# Mutating a nanobody against a marmot coiled-coil protein

The surface this nanobody covers is mostly helical, with hydrophobic side chains lying among polar and charged ones. It belongs to ciliary-associated calcium-binding coiled-coil protein 1, isoform X3, from Marmota.

Target sequence: METSLGTTPVGSTPEAEKDTELQEHEKILSSDFLSMDQITDLLKENVDGIQEKMGTFLNFRHLQTCLKEGILLDYYVSGFLWAKGMEFSITQYSKFMTLLDMLLHNLRTLHMSLEDSIKWLGEVMAEIGPTRSQKNEEQNVFNIEQANAIIDYLKISLFQHYRLYEFLFFSTREEIVIGTEQKLL

Starting nanobody: QVQLQESGGGLVQAGGSLRLSCAASGSIFSIIFVGWYRQAPGKEREFVAGIFLAGIKNYADSVKGRFTISRDNDTVYLQMNSLKPEDTAVYYCAALGLDPEDPGELYLYWGQGTQVTVSS

Structure prediction before any mutation:
């Protein structure tokens, strides 16, 4: 849960493998990467304000000089703006932003491959979307059109660039290339 | 291979405006950042403005409110308003991305620069 800022839900218990998988999916439904207050604050802002407040919420302090902070902020802000264009409810914002954080956690902490990350997303969307014989609308966080749109968005925004995010988390090179390249001008 | 071409520089009176363009030719896999930098004679190159993969923008404090970076497909623009003599410099476009032939490495590509001169 290293990619979760501010809180780590206490939801893991020593249980059978199947119970662990169900608890992980339930943890997505029951945890918040951004609080309802934080989402409400973001919704009051224009694009520049969203960028500024999101950076504050994520404790990004070196945005002008740290490429990693810039790329991560770009990932979260763009997801929030996309969700705003989809006119998600407050609850849907919360679950979507938590999904975005968990995808980075799976990569950073669990070293999840691109193929496994795509499979994991499909399984999660089957659990929190319009799947199953569930008839209760409140338990279906996203309808089928929204679930497909989320998958399509992540194909473009994350999966097409998965090697970038692998580089950001696993490269030993933290140098700003521009500093080295100044001698090449 | 990859080439960046700046345009739009020139001579302008203080208080005036210019619009710089940076166009890329060739292939870069996953352009993650495009930035404008400037260097005045005898000074170090400094960051001006940048735009990230999905469109988040950063500005140096000295240009906030006066300069606007934007992107339209493969071209990045820098709209420079309320220009001051202190803005006189060679402006460089830089792109950071993964090369299709070596996607495990980030590469920084530079343009040739375009002169901006702001007279009093």
């Amino acid at each position: 849960m290293e990619t979760s800022l501010g809180t780590t839900p206490v939801g893991s218990t020593p249980e059978a493998e199947k119970d662990t998988e169900l608890q992980e999916h339930e943890k997505i439904l029951s945890s918040d990467f951004l609080s309802m207050d934080q989402i409400t604050d973001l919704l009051k802002e224009n694009v520049d304000g969203i960028q500024e407040k999101m950076g504050t919420f994520l404790n990004f302090r070196h945005l002008q000089t740290c490429l990693k902070e810039g790329i991560l902020l770009d990932y979260y802000v763009s997801g929030f703006l996309w969700a705003k264009g989809m006119e998600f409810s407050i609850t849907q914002y919360s679950k979507f932003m938590t999904l975005l954080d968990m995808l980075l956690h799976n990569l950073r902490t669990l070293h999840m491959s691109l193929e496994d990350s795509i499979k994991w997303l499909g399984e999660v969307m089957a659990e929190i979307g319009p799947t199953r014989s569930q008839k209760n609308e409140e338990q279906n966080v996203f309808n089928i059109e929204q679930a497909n749109a989320i998958i399509d968005y992540l194909k473009i925004s994350l999966f097409q660039h998965y090697r970038l995010y692998e580089f950001l988390f696993f490269s030993t090179r933290e140098e700003i290339v521009i500093g080295t390249e100044q001698k090449l001008l | 291979q990859v080439q960046l071409q700046e345009s739009g520089g020139g001579l302008v009176q203080a208080g005036g405006s210019l619009r710089l363009s940076c166009a890329a030719s060739g292939s870069i896999f996953s352009i993650i950042f495009v930035g404008w930098y400037r260097q005045a004679p005898g000074k170090e190159r400094e960051f001006v403005a940048g735009i990230f993969l999905a469109g988040i923008k950063n500005y140096a404090d000295s240009v906030k409110g006066r300069f606007t970076i934007s992107r339209d497909n493969d071209t990045v623009y820098l709209q420079m308003n309320s220009l001051k003599p202190e803005d006189t410099a060679v402006y460089y476009c830089a792109a950071l991305g993964l090369d299709p032939e070596d996607p495990g490495e980030l590469y920084l590509y530079w343009g040739q620069g375009t002169q901006v001169t702001v007279s009093s």

Every structure and binding effect described here is computed, not measured. Numbering runs sequentially along each chain and follows no antibody scheme.

At the start, the binder's CDR2 loop directs several backbone hydrogen bonds at target Asp74. CDR1 meets target His161 and Leu164, while CDR3 reaches target Leu67, Arg163 and Phe167. Each step mutates the parent, meaning the best binder so far.

1. What happens when CDR2 takes two mutations, phenylalanine 52 to isoleucine and tyrosine 59 to leucine? Result: predicted affinity is much lower, and the parent stays. Its Phe52 rests against target Gly70, Ile71 and Asp74, and its Tyr59 backbone bonds to target Gln64. The mutant cannot be placed reliably, so we can only suspect that branched isoleucine replaces a flat ring poorly.

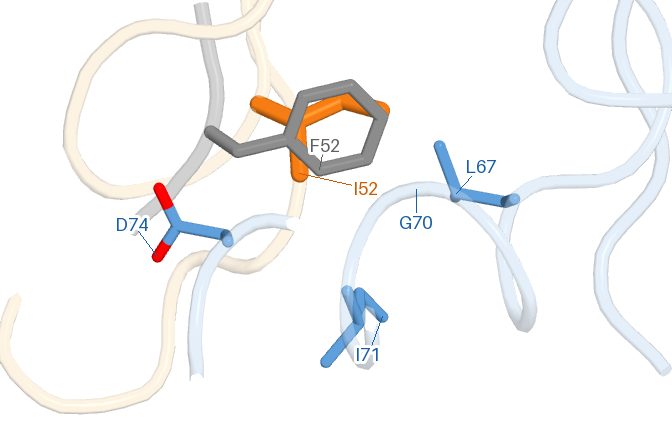
Phenylalanine 52 to isoleucine, with the old side chain gray, the new one orange, and target Gly70, Ile71 and Asp74 blue. Each close-up shows one of several predicted models, with close polar atoms joined by dashes; the text counts only contacts that most of the models share.

2. What about phenylalanine 52 to tryptophan, with leucine 53 to alanine? Result: the pair is expected to hurt badly and is dropped. In the parent, Leu53 touches target His161 and bonds through its backbone to target Asp74. No dependable binding geometry emerges. Tryptophan may be too bulky, alanine may give up useful packing, or both.

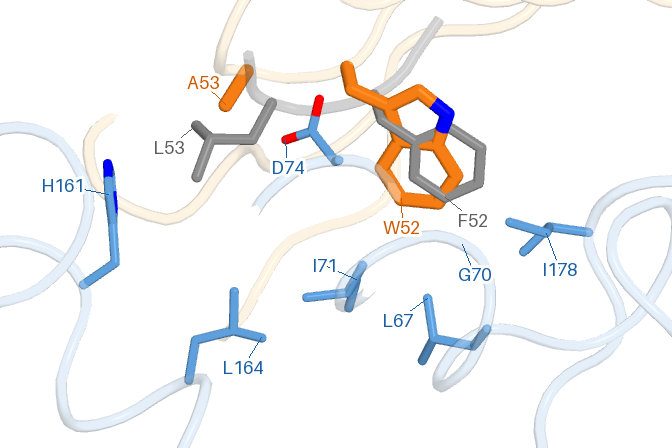
Phenylalanine 52 to tryptophan and leucine 53 to alanine, near target Ile71, Asp74 and His161.

3. How does the binder respond to isoleucine 56 to asparagine and glutamate 105 to tryptophan? Result: these mutations are expected to reduce affinity, so neither is kept. Binder Ile56 lies against target Gln51, Asp74 and Val77, whereas Glu105 in CDR3 has no lasting partner. The mutant's placement is uncertain, but polar asparagine plausibly makes a poor neighbour for that valine.

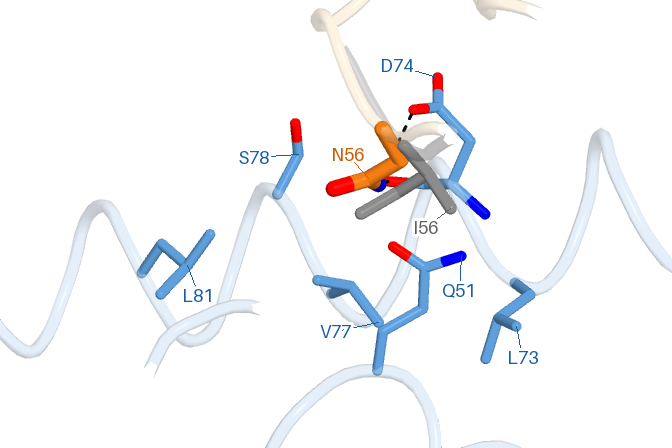
Isoleucine 56 to asparagine, beside target Gln51, Asp74 and Val77.

4. And phenylalanine 52 to leucine, together with leucine 106 to phenylalanine? Result: predicted affinity is lower, leaving the parent in place. Binder Leu106 touches target Phe167, so we might imagine two rings meeting there, but the mutant yields no trustworthy structure to check. Losing the ring at binder position 52 is again a possible cost.

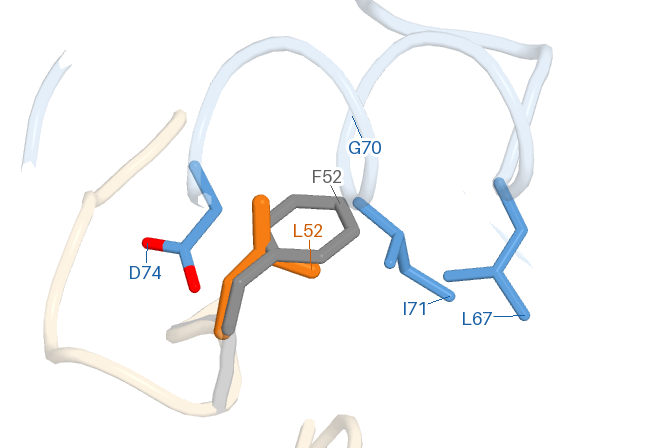
Phenylalanine 52 to leucine, beside target Gly70, Ile71 and Asp74.

5. What follows from phenylalanine 52 to tyrosine and isoleucine 56 to leucine? Result: the pair is expected to enhance affinity greatly, and this design becomes the parent. Binder Tyr52 keeps the old ring's contacts and adds target Ile178. Binder Leu56, branching farther from the backbone than isoleucine, adds target Leu73. Elsewhere, the binder's Ala54 backbone gains a hydrogen bond to target Ser78, and its Leu108 meets target Leu184. Fuller packing probably helps, though we cannot divide the credit.

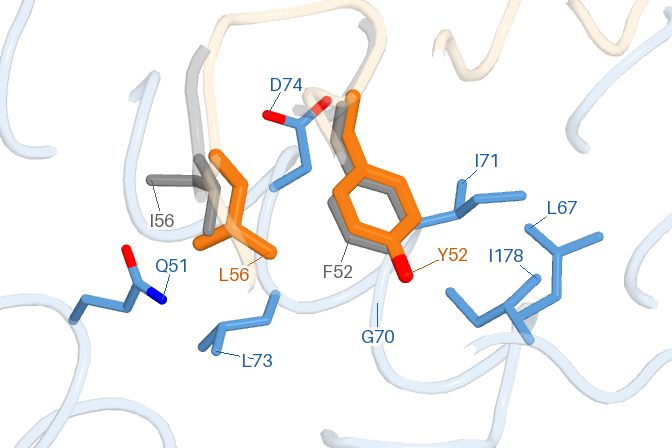
Phenylalanine 52 to tyrosine and isoleucine 56 to leucine, with target Leu73, Asp74 and Ile178.

6. What do you expect from alanine 54 to tyrosine and leucine 56 to arginine? Result: predicted affinity is far lower, and both are discarded. Binder Tyr54 gains hydrogen bonds to the backbone of target Ile156 and Ser157. Binder Arg56 forms a salt bridge with target Asp74 and bonds to the backbone of target Gly70. Yet the binder shifts, and its Gly55 loses a backbone bond to that aspartate. The larger side chains may disturb the loop's seating more than their new bonds repay.

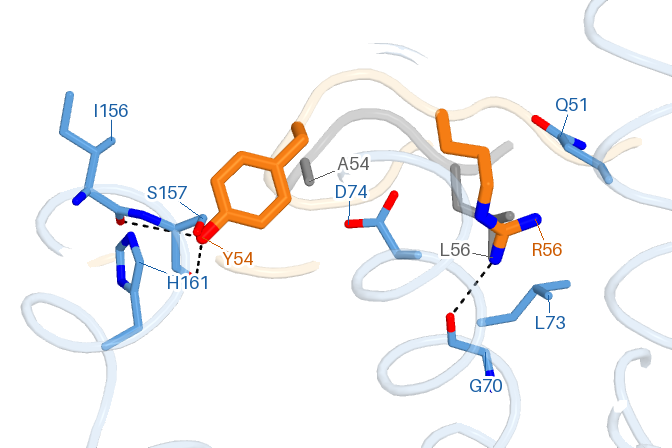
Leucine 56 to arginine and alanine 54 to tyrosine, with target Gly70, Asp74, Ile156 and Ser157.

7. Where do serine 30 to aspartate and glycine 104 to serine take us? Result: predicted affinity is about the same, so the parent remains. Binder Ser30 only grazes target His161, while Asp30 hydrogen-bonds to it and pairs with the charge of target Arg163. Binder position 104 trades a backbone bond to target Arg173 for a faint touch on target Phe167. Gain and loss may cancel, or both may be small.

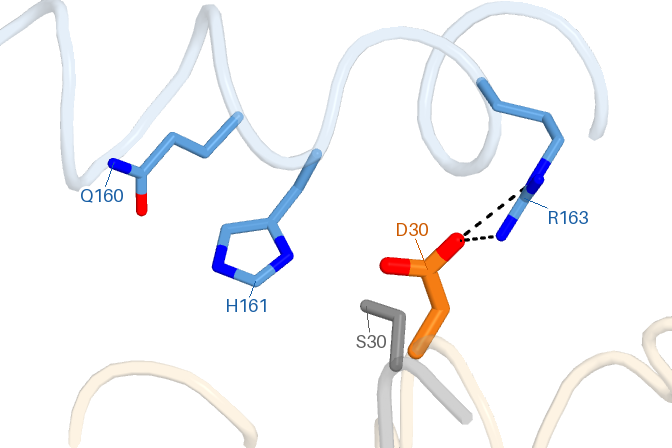
Serine 30 to aspartate, near target Gln160, His161 and Arg163.

8. How does this parent take tyrosine 52 to leucine, with leucine 106 to phenylalanine? Result: the change is expected to reduce affinity sharply and is rejected. Binder Leu52 falls short of target Ile178, and neighbouring binder Leu53 loses its backbone bond to target Asp74. Binder Phe106 retains target Phe167 but exchanges target Ile176 for Leu164. The weakened CDR2 contacts are a plausible cause, although the two mutations are not separated.

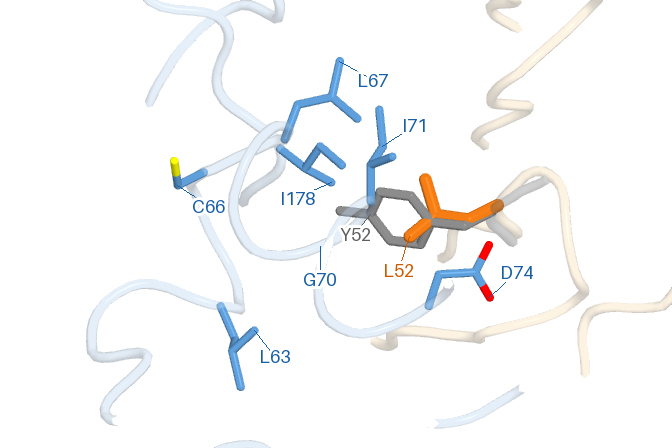
Tyrosine 52 to leucine, with target Gly70, Ile71, Asp74 and Ile178.

9. What if we mutate alanine 54 to glutamate and leucine 56 to valine? Result: this is expected to hurt, and we keep the parent. Binder Val56 retains leucine's partners, while binder Glu54 now presses against target Asp74 and Ser78. Binder Ile32 picks up target Leu67, but binder Leu53 loses its backbone bond to the aspartate. Two neighbouring negative charges may be unfavorable, and the shorter valine may fit less snugly.

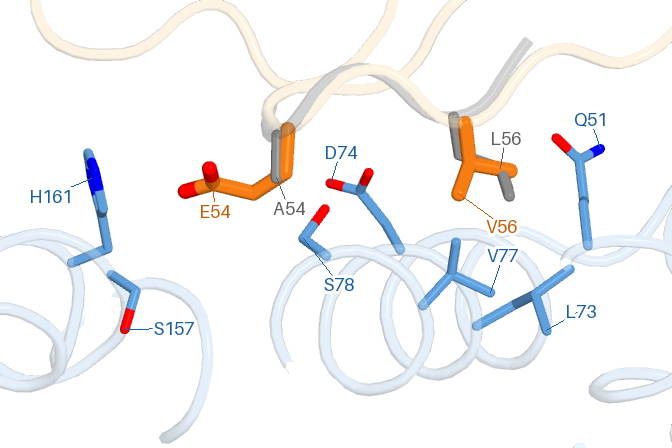
Leucine 56 to valine and alanine 54 to glutamate, near target Leu73, Asp74 and Ser78.

10. What does leucine 96 to methionine do in CDR3? Result: predicted affinity hardly moves, and the mutation is set aside. The longer, flexible methionine keeps the contact with target Leu67 and also reaches target Leu184. An added hydrophobic contact need not bring a net gain.

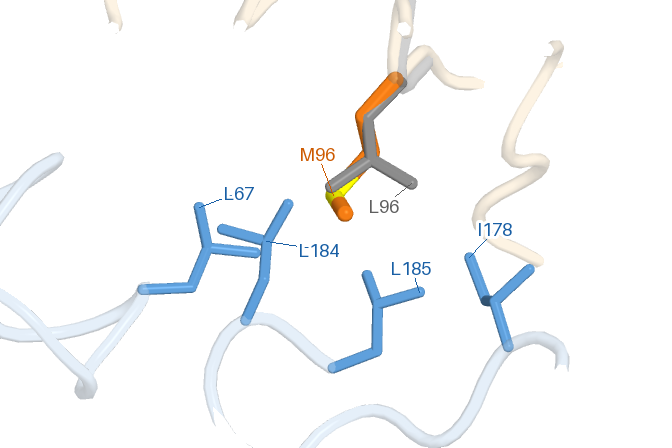
Leucine 96 to methionine, with target Leu67, Ile178 and Leu184.

11. How about proline 103 to lysine? Result: it is expected neither to help nor to hurt, so proline stays. Binder Pro103 leans on target Arg163, whereas lysine, positive like the arginine, finds no stable partner. The proline contact appears to contribute little.

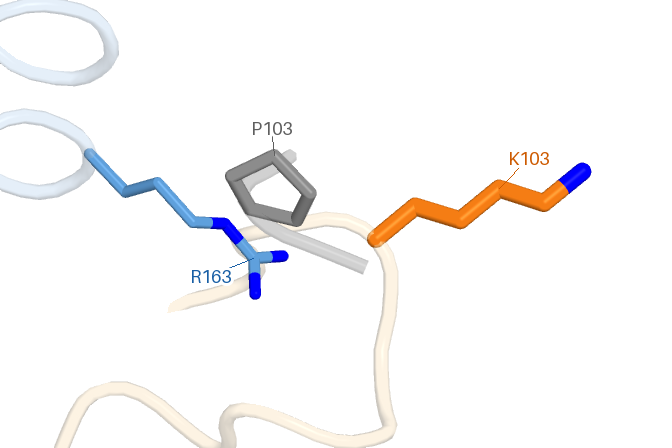
Proline 103 to lysine, beside target Arg163.

12. What comes of leucine 108 to tyrosine? Result: predicted affinity is essentially level, and the parent is retained. Binder Leu108 sits against target Leu184 and Leu185, while tyrosine merely brushes target Ile176. Those leucines end the target chain and may be too mobile to offer much grip.

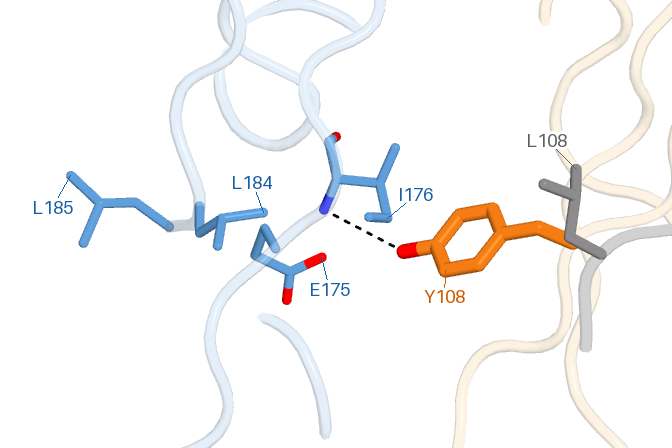
Leucine 108 to tyrosine, with target Ile176, Leu184 and Leu185.

13. Turning to CDR1, what is the effect of isoleucine 32 to alanine? Result: predicted affinity is higher, and Ala32 joins the parent. Both side chains touch target Leu164, so the contacts do not explain the gain. Perhaps a methyl group lets the loop settle with less crowding.

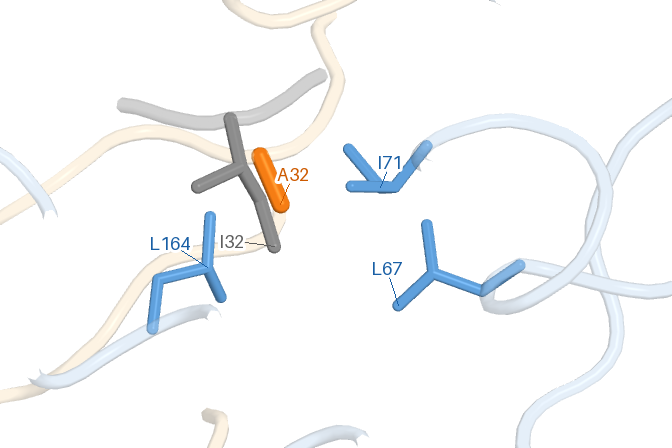
Isoleucine 32 to alanine, near target Leu67, Ile71 and Leu164.

14. What happens with alanine 32 to leucine and glycine 104 to histidine? Result: together they are expected to reduce affinity, and neither carries forward. Binder Leu32 adds target Ile71, His104 in CDR3 makes firmer contact with target Phe167, and the binder's Tyr59 backbone bonds to target Gln64. However, binder Ser30 loses its hydrogen bond to target His161, and binder Leu98 leaves target Arg163. Extra bulk at either site may displace its neighbours.

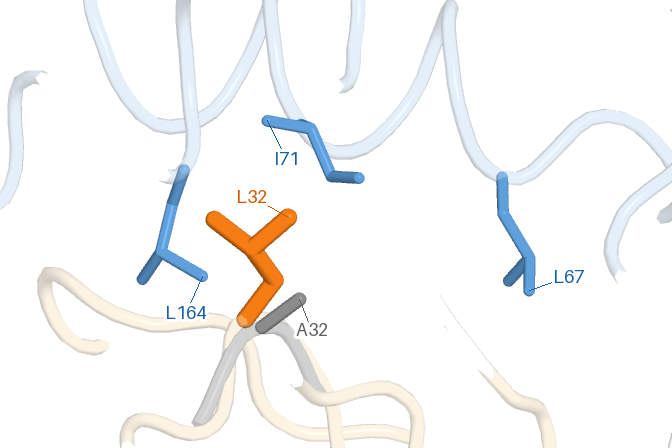
Alanine 32 to leucine, near target Leu67, Ile71 and Leu164.

15. How do phenylalanine 29 to valine and tyrosine 52 to asparagine fare? Result: predicted affinity is much lower, so the parent stands. Binder Phe29 lies against target Arg163, and binder Tyr52 spans target Gly70, Ile71, Asp74 and Ile178. With both rings gone, no reliable arrangement is found. Lost packing area is a reasonable guess at the cause.

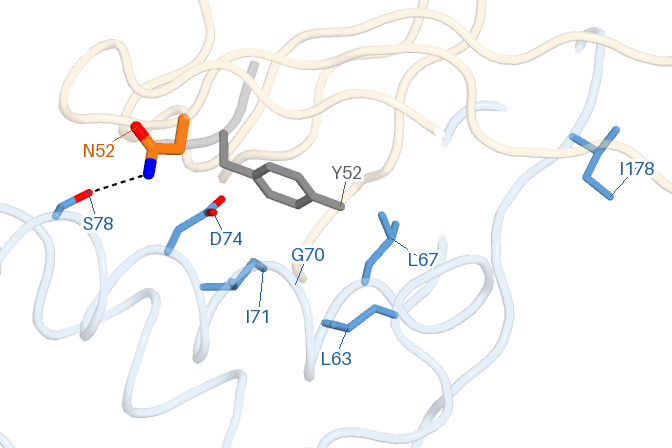
Tyrosine 52 to asparagine, with target Gly70, Ile71, Asp74 and Ile178.

16. What if leucine 96 to methionine and leucine 108 to tyrosine come together? Result: the combination is expected to enhance affinity, and both are kept. Binder Met96 holds target Leu67 and adds target Val177 and Ile178. Binder Tyr108 gives up leucine's contact with target Leu185, hydrogen-bonds to target Glu175 and also meets Ile178. The binder's framework Tyr37 gains target Gly179. Each mutation is neutral alone, so they may cooperate in holding this target loop, although those single steps lack binder Ala32, which could also matter.

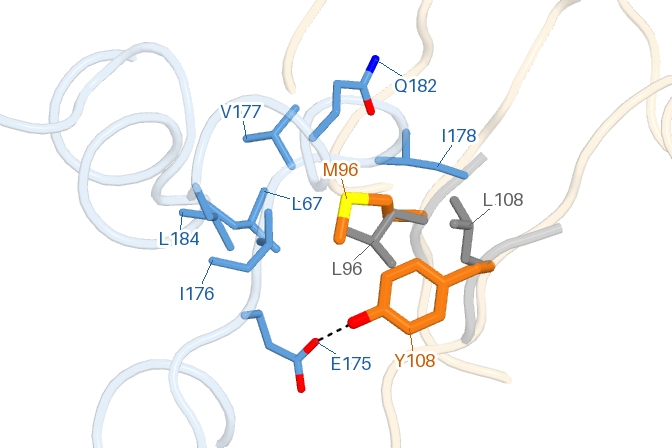
Leucine 96 to methionine and leucine 108 to tyrosine, with target Leu67, Glu175, Val177 and Ile178.

The best design comes from step 16 and carries Ala32, Tyr52, Leu56, Met96 and Tyr108. Its predicted affinity is far higher than the starting nanobody's, and its interface is modelled with confidence.

Final nanobody: QVQLQESGGGLVQAGGSLRLSCAASGSIFSIAFVGWYRQAPGKEREFVAGIYLAGLKNYADSVKGRFTISRDNDTVYLQMNSLKPEDTAVYYCAAMGLDPEDPGELYYYWGQGTQVTVSS

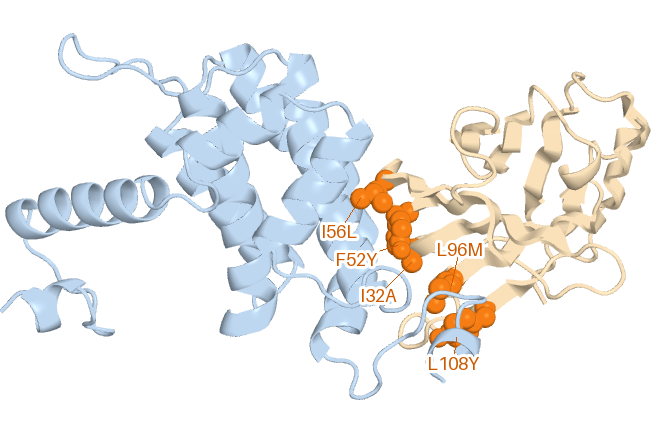
The whole final complex, with the target pale blue, the binder pale orange and the side chains that differ from the start as orange spheres.

So what does this target want? The predictions favor a CDR2 whose backbone, from position 53 to 56, surrounds target Asp74 with hydrogen bonds. Beside it they favor a single aromatic ring at binder position 52 and a hydrophobic side chain at 56, with tyrosine and leucine the best pairing tried. Small alanine suits binder position 32, facing target Leu164. In CDR3, Met96 and Tyr108 are favored together, offering hydrophobic packing to target Ile178 and a hydroxyl to target Glu175.

The predictions disfavor designs with aliphatic, small polar or oversized residues at binder position 52, bulky or acidic ones at 54, and polar, charged or shorter ones at 56, though all these warnings come from paired mutations. Above all, they argue against adding contacts at the expense of the backbone bonds to target Asp74.